# Mutating an antibody Fv against a DUF538 family protein

The target, a DUF538 family protein from Pentapetalae, possibly a single domain of it: MQKPLPELLKDYDLAVGIFPRDATNYEFNEETGKLTVYIPSICEVGYKDSSVLRFSTTVTGYLEKGKLADIDGMKTKVMIWVKVSCISADGGKLHFTAGMKKNQE

The starting antibody Fv: VH: QVQLVQSGAEVRKPGASTKVSCKASGYTFTSYLMHWVRQAPGQGLEWMGIINPEDGDTTYAQKLQGRVTMTRDTSTSTVYMELSSLRSEDTAVYYCARVLSISVRYLSALGYWGQGTLVTVSS VL: QSVLTQPSSVSGTPGQRVTISCSGSSSNIGRTGVNWYQQLPGTAPKLLIYGNDDRPSGVPDRFSGSKSGTSASLAISGLQSEDEADYYCAAREPRSYQLVFGGGTKLTVL

Predicted structure:
Amino acid sequence: MQKPLPELLKDYDLAVGIFPRDATNYEFNEETGKLTVYIPSICEVGYKDSSVLRFSTTVTGYLEKGKLADIDGMKTKVMIWVKVSCISADGGKLHFTAGMKKNQE
Amino acid sequence: QVQLVQSGAEVRKPGASTKVSCKASGYTFTSYLMHWVRQAPGQGLEWMGIINPEDGDTTYAQKLQGRVTMTRDTSTSTVYMELSSLRSEDTAVYYCARVLSISVRYLSALGYWGQGTLVTVSS
Amino acid sequence: QSVLTQPSSVSGTPGQRVTISCSGSSSNIGRTGVNWYQQLPGTAPKLLIYGNDDRPSGVPDRFSGSKSGTSASLAISGLQSEDEADYYCAAREPRSYQLVFGGGTKLTVL
Repeated sequence: MQKPLPELLKDYDLAVGIFPRDATNYEFNEETGKLTVYIPSICEVGYKDSSVLRFSTTVTGYLEKGKLADIDGMKTKVMIWVKVSCISADGGKLHFTAGMKKNQE
Repeated sequence: QVQLVQSGAEVRKPGASTKVSCKASGYTFTSYLMHWVRQAPGQGLEWMGIINPEDGDTTYAQKLQGRVTMTRDTSTSTVYMELSSLRSEDTAVYYCARVLSISVRYLSALGYWGQGTLVTVSS
Repeated sequence: QSVLTQPSSVSGTPGQRVTISCSGSSSNIGRTGVNWYQQLPGTAPKLLIYGNDDRPSGVPDRFSGSKSGTSASLAISGLQSEDEADYYCAAREPRSYQLVFGGGTKLTVL
């Protein structure tokens, strides 16, 4: 709220530009680490390698040093659409982890 | 330990269909993408497609689009590959192969392979 | 014809270092990581190298990979008789969402 979302992410050692530039409305609970990002409409961001990142209107996760964990509301297509469950930073690069729903049988 | 156990060898006539199964164990089935790769006798590896077991979404090799269908059954941790309108050049060993990790960067790194299923198409 | 070009065969003697080349284009190797597979006679392929130069657990460090521009190379140092196998490179073609393999290289240990 007080600082721009890219600056918050930088404080947690995550690269800027994870979210669309118009994702300026967010809630962050410092005690639990829960981050909620509000995006005006469902959108996709394409990259030079033909990968695509798709955002729901509400994206949630738990922010910690170098990591955004337990993400909901984000998908990527590299070869096939997968849910993104975690984004972590290592050596100035971002690593994306595909997600699963543990409560399914 | 990760295991992928495929169904047994098959003989089919041209024009028929074949459906090969791949039963997974030793890991959370819906967490890892599964590829299918085939190899004709004496030939190299040919990618057939990929399935996301979580939701059943697929991407197929362009050459096989329209003839191949990949499905899964989450209750039995099994993926299936069905190839229709078989021709003699479809004679091959068919492999299921699981991605090494859940890292999005390495979704094409095939870390675990089934034993292979020989499908022979002969008249 | 394979999208990725490999020599059909290479040979070496025990203890030597051999390399296997994999030539692609800007649409595949030039944009994505290269994986390498070993296939011993009568067996399924085994992942040997991923992401150009990373080894899965259990692959000895005498196997190494590299990439330059649109070409990749697999190097095997300290060649052993059990290294006699077929070797395949692989890379994605991102624009079409495809995975492509090289034609394979038969390594003979003399």

H: and L: mark the binder's heavy and light chains, each numbered sequentially, and unprefixed residues belong to the target. All structures and binding outcomes here were computed, with no experiment behind them.

The site centered on the target's V78–M79–I80 loop and nearby strands. Heavy-chain residues gathered around M79 and I80, while CDR-H3 formed backbone hydrogen bonds with strand residues F96 and A98. The light chain reached K77 through M79 and the stretch from K48 to S50.

## Step 1: H:I102L + H:S103L

Introducing H:I102L + H:S103L improved predicted binding over the start. In CDR-H3, H:L102 kept isoleucine's packing on T97 and backbone bond to A98. H:L103 brushed H95, F96 and T97, where serine had grazed only F96. Elsewhere, L:R31 gained a hydrogen bond to S50 as L:Y97 lost one. Broader strand coverage may have helped, though neither mutation was isolated. Both were carried forward.

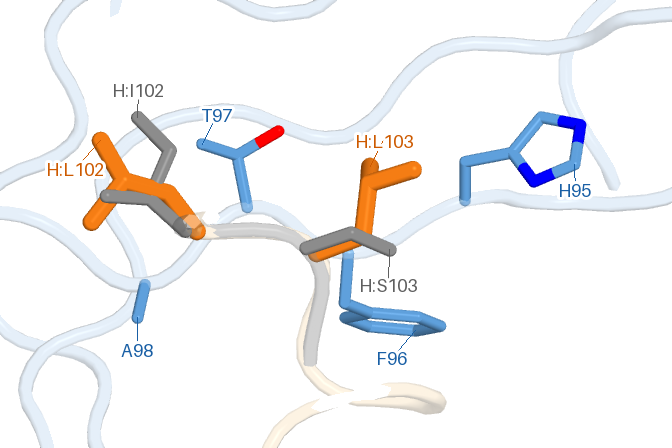
H:I102L + H:S103L beside target H95 through A98, with old side chains gray, new ones orange and target residues blue. The close-ups each come from a single predicted structure, whose polar contacts are dashed; a bond that most other predictions lack is treated as absent in the text.

## Step 2: H:V104P + H:L107N

Next came H:V104P + H:L107N, which worsened predicted binding against the best design so far. Proline, lacking an amide hydrogen, lost valine's backbone bond to F96, along with the T97 contact. Farther along CDR-H3, asparagine only skimmed V82, where leucine had packed. Either loss could have mattered, and the pair was dropped.

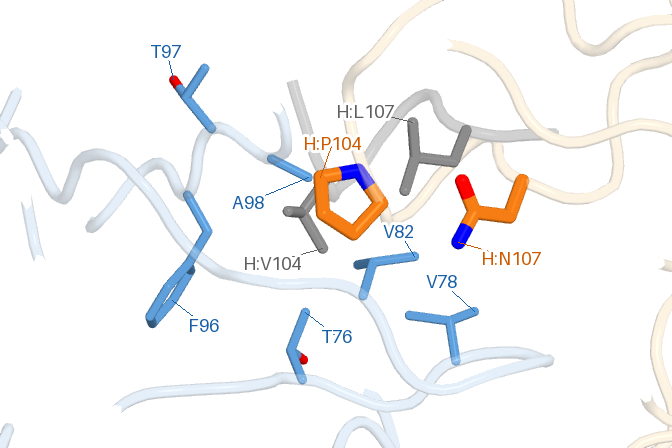
H:V104P + H:L107N near target T76, V82, F96 and A98.

## Step 3: H:L107E

The modeled complex suggested that H:L107E left binding about the same. Glutamate gave up leucine's packing on V82 but lay against V78 and M79, hydrogen bonding to the M79 backbone. The new contacts may have offset the old. Leucine stayed.

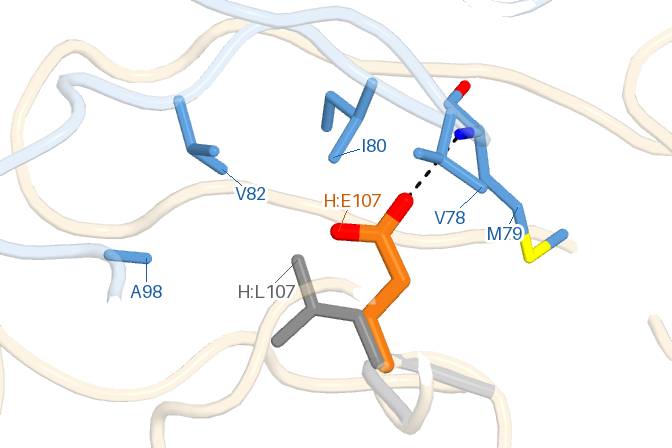
H:L107E near target V78, M79 and V82.

## Step 4: H:I51A + H:T59S + H:V104I

Combining H:I51A + H:T59S + H:V104I gave no real shift in predicted binding. In CDR-H2, H:A51 remained marginal to I80, and serine preserved threonine's hydrogen bond to the M79 backbone. H:I104 kept the F96 backbone bond and additionally reached V82 and V84. The extra packing brought no net benefit in this combination, and none of the three was kept.

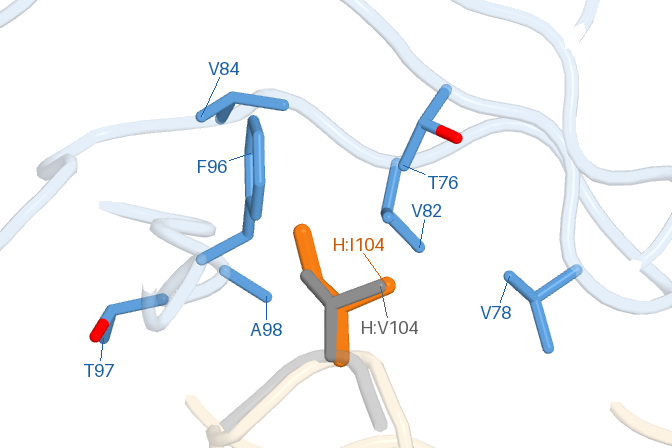
H:V104I among target T76, V82, V84 and F96.

## Step 5: H:T28P + H:L103F + L:R95Y

The trio H:T28P + H:L103F + L:R95Y tended to leave modeled binding alone. H:28, in CDR-H1, had no stable target contact either way, and H:F103 touched the strand only lightly, as leucine had. In CDR-L3, tyrosine replaced a glancing S50 contact with packing and a hydrogen bond to the K48 backbone. The set was not adopted.

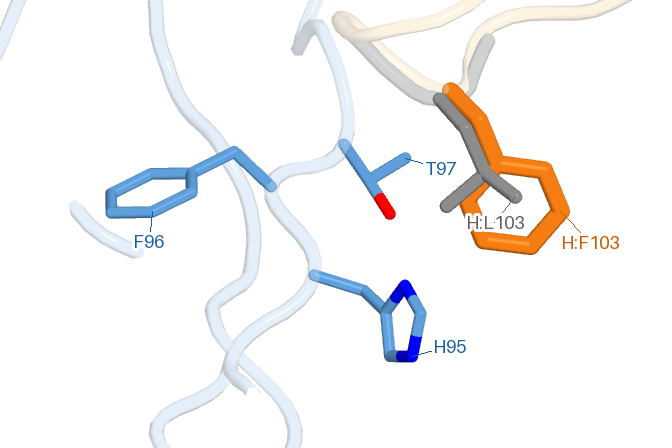
H:L103F beside target H95, F96 and T97.

## Step 6: H:T30S

The model indicated that H:T30S did not appreciably change binding. This CDR-H1 position went from no lasting contact to grazing M100, so the missing methyl group probably mattered little. The L:R31 bond to S50 also disappeared without evident cost. Threonine remained.

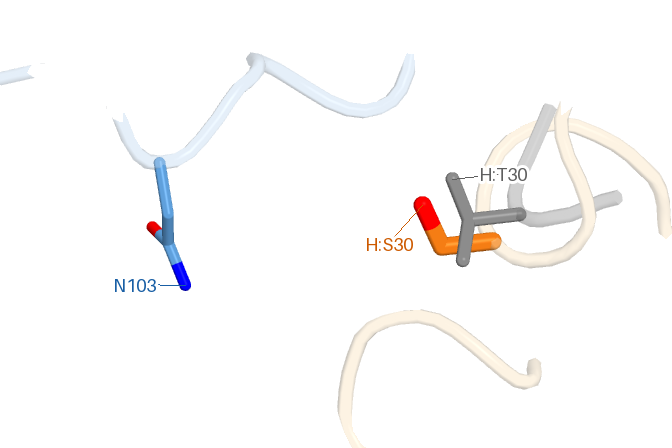
H:T30S with target N103.

## Step 7: H:V104F

Introducing H:V104F produced a steep decline in predicted binding. Phenylalanine retained valine's contacts, including the F96 backbone bond, and added V78, V82 and V84. Those contacts do not explain the loss, but a rigid ring may have crowded a space that accommodated valine and isoleucine. Valine was retained.

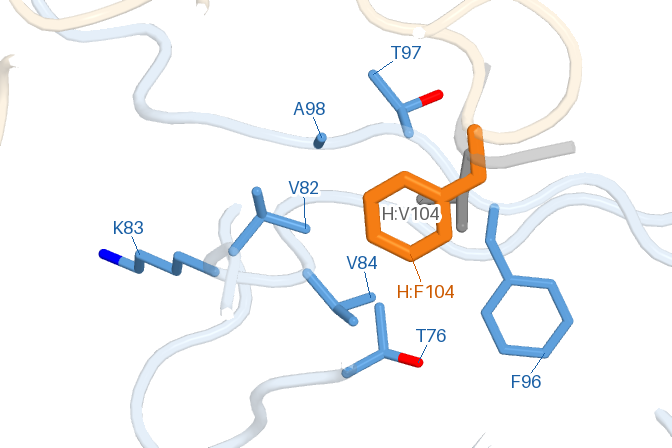
H:V104F among target T76, V82, V84 and F96.

## Step 8: H:I51V

With H:I51V, predicted binding held about level. Valine, like isoleucine and alanine before it, made only faint contact with I80, suggesting that this side chain contributed little to the interface. The mutation was set aside.

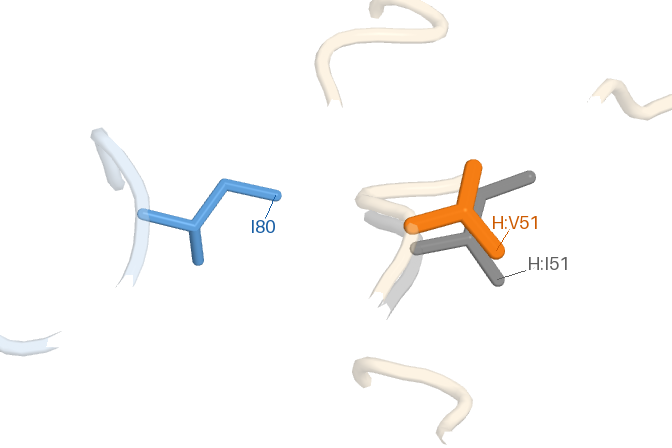
H:I51V beside target I80.

## Step 9: H:N52V

The modeled complex suggested that H:N52V made little difference to binding. In CDR-H2, asparagine's hydrogen bond to the W81 backbone gave way to valine packing on I80, while H:L33 lost its I80 contact. The exchange appeared roughly even, and asparagine stayed.

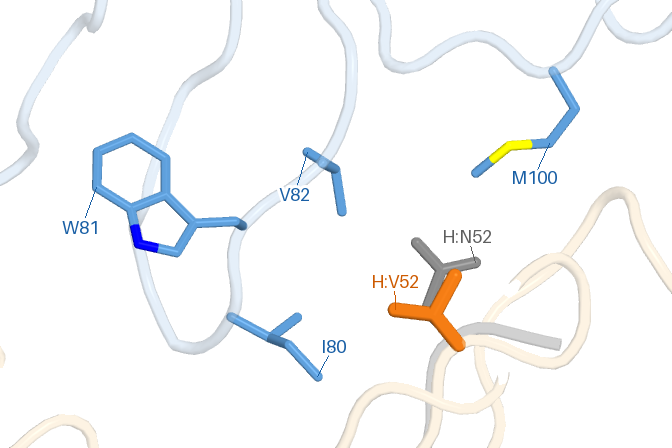
H:N52V near target I80, W81 and V82.

## Step 10: H:L107W

Substituting H:L107W brought a large drop in predicted binding. Tryptophan still packed on V82 and also reached A98. The L:R31 bond to S50 vanished, but that had seemed harmless in steps 6 and 8. Since glutamate was tolerated here, excess bulk was a likelier cause. Tryptophan was rejected.

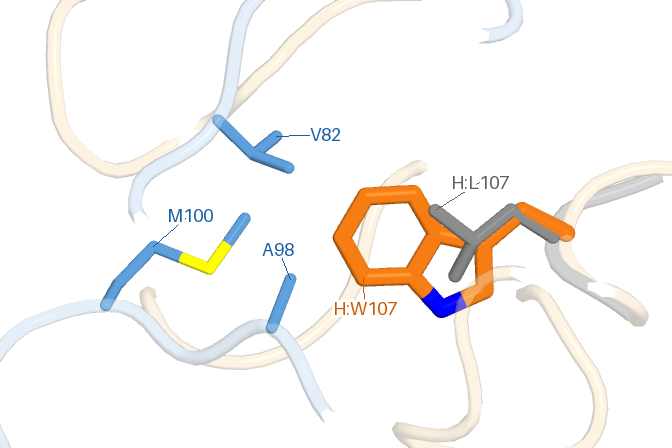
H:L107W near target V82, A98 and M100.

## Step 11: L:Y97R

The CDR-L3 mutation L:Y97R improved predicted binding. Tyrosine had packed on K77, V78 and M79. Arginine kept only the K77 packing but hydrogen bonded to the backbones of S50, K77 and V78. Its long side chain carries several donors suited to backbone carbonyls, which plausibly outweighed the nearby positive charge of K77. It joined the best design so far.

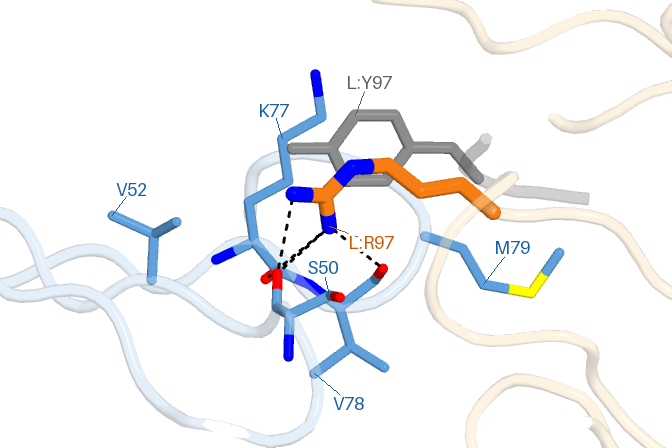
L:Y97R near target S50, K77, V78 and M79.

## Step 12: H:S31Q + L:R92K + L:P94F

The model suggested that H:S31Q + L:R92K + L:P94F left binding much as it was. In CDR-H1, H:31 traded a light touch on M100 for one on K102. In CDR-L3, lysine preserved arginine's packing on V78 and M79. Phenylalanine packed on D49 and S50, which proline had only grazed, and its backbone hydrogen bonded to S50. With no net gain, none was kept.

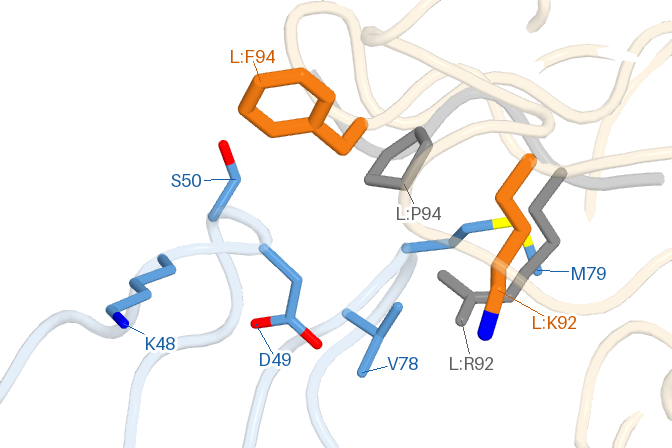
L:R92K + L:P94F near target D49, S50, V78 and M79.

## Step 13: L:R92Y + L:P94A

Pairing L:R92Y + L:P94A led to a decline in predicted binding. Tyrosine kept the V78 and M79 packing and added a hydrogen bond to the V78 backbone, while alanine stayed as peripheral as proline. However, L:R97 lost its bond to the K77 backbone, framework residue H:W47 lost M79, and H:N52 lost I80. The ring may have unsettled its neighbors, though it was not tested alone. The pair was discarded.

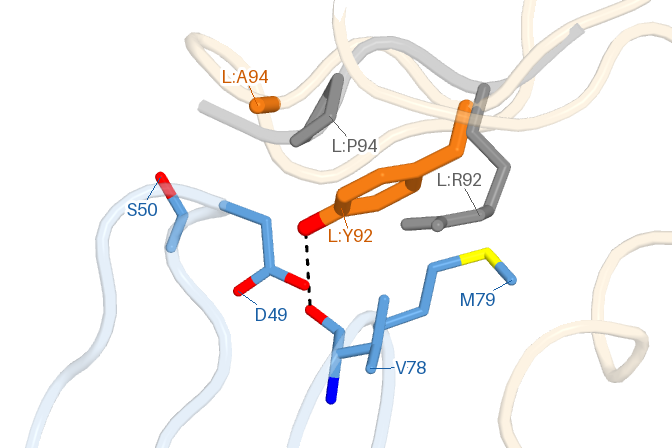
L:R92Y + L:P94A near target D49, S50, V78 and M79.

## Step 14: L:Q98E

L:Q98E tended to leave modeled binding unchanged. Both side chains merely brushed M79 from CDR-L3, so the added charge apparently found no partner. Glutamine remained.

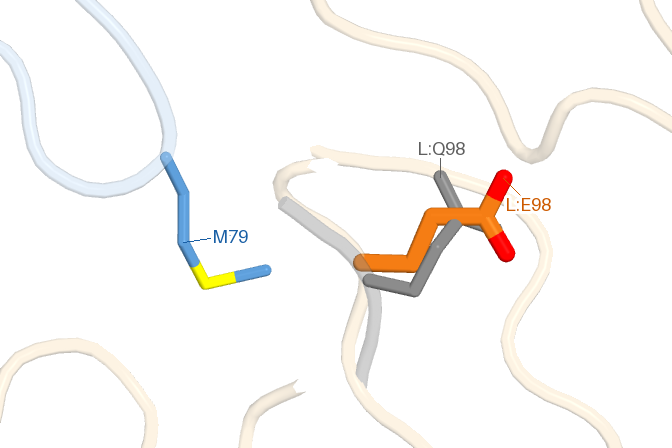
L:Q98E beside target M79.

## Step 15: H:S31R + L:R31V + L:P94A

The modeled complex suggested that H:S31R + L:R31V + L:P94A tightened binding. H:R31 touched M100 and K101 only lightly. In CDR-L1, valine packed on K48 and D49, where arginine had grazed K48, and L:A94 now packed on D49. The unchanged L:R92 gained a salt bridge with D49 and a hydrogen bond to its backbone. Smaller neighbors may have let this charge pair form, though no single mutation could be credited. All three were carried forward.

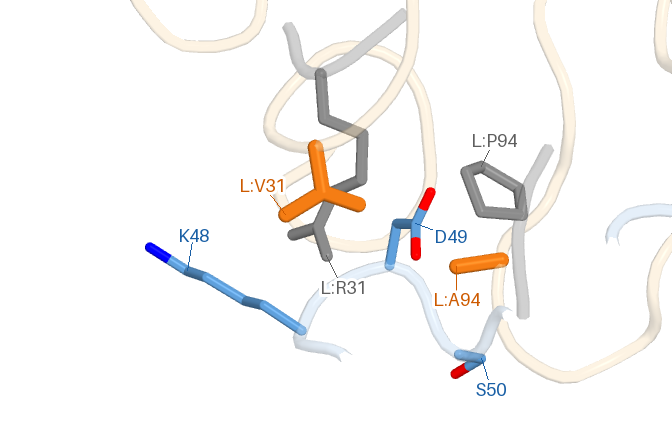
L:R31V + L:P94A beside target K48, D49 and S50.

## Step 16: H:E54Q

Introducing H:E54Q gave no clear shift in predicted binding. Glutamine kept this CDR-H2 position's packing on M100 but lost the salt bridge with K83, which therefore seemed dispensable. Glutamate stayed.

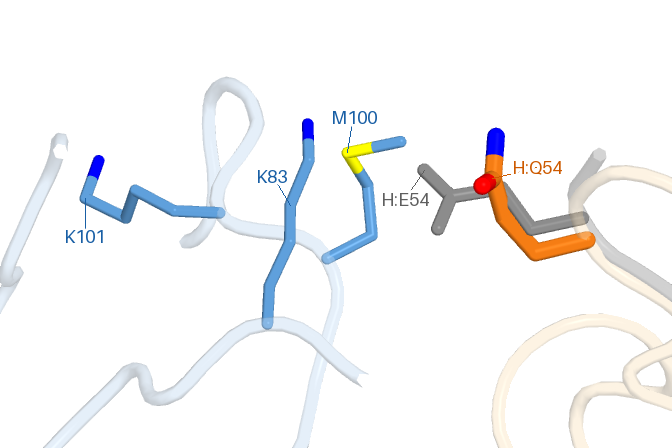
H:E54Q near target K83, M100 and K101.

## The final design

The best design overall came from step 15, carrying H:S31R + H:I102L + H:S103L + L:R31V + L:P94A + L:Y97R. It was predicted to bind far better than the start, with a confidently modeled interface.

Its sequence: VH: QVQLVQSGAEVRKPGASTKVSCKASGYTFTRYLMHWVRQAPGQGLEWMGIINPEDGDTTYAQKLQGRVTMTRDTSTSTVYMELSSLRSEDTAVYYCARVLSLLVRYLSALGYWGQGTLVTVSS VL: QSVLTQPSSVSGTPGQRVTISCSGSSSNIGVTGVNWYQQLPGTAPKLLIYGNDDRPSGVPDRFSGSKSGTSASLAISGLQSEDEADYYCAAREARSRQLVFGGGTKLTVL

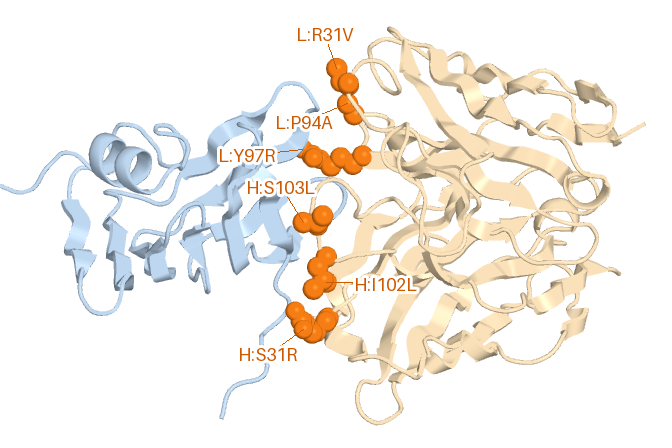
The whole final complex, with the target pale blue, the binder pale orange and side chains that differ from the start as orange spheres.

## What this target wants from a binder

The predictions favored a largely hydrophobic grip on M79, I80 and V82, supplied by H:L33, H:H35, H:W47, H:I50 and H:L107, with a hydroxyl at H:59 bonding to the M79 backbone. They also favored CDR-H3 backbone pairing with A98 and F96, through leucine at H:102 and a compact aliphatic residue at H:104.

On the light chain, they favored arginine at L:97 to reach the backbones of S50, K77 and V78. Arginine at L:92 paired with D49 when accompanied by small nonpolar residues at L:31 and L:94.

The clearest thing to avoid was aromatic bulk at H:104 or H:107, where additional contacts came with much weaker predicted binding. Proline at H:104 and tyrosine at L:92 were also suspect, although each was tried only alongside another mutation.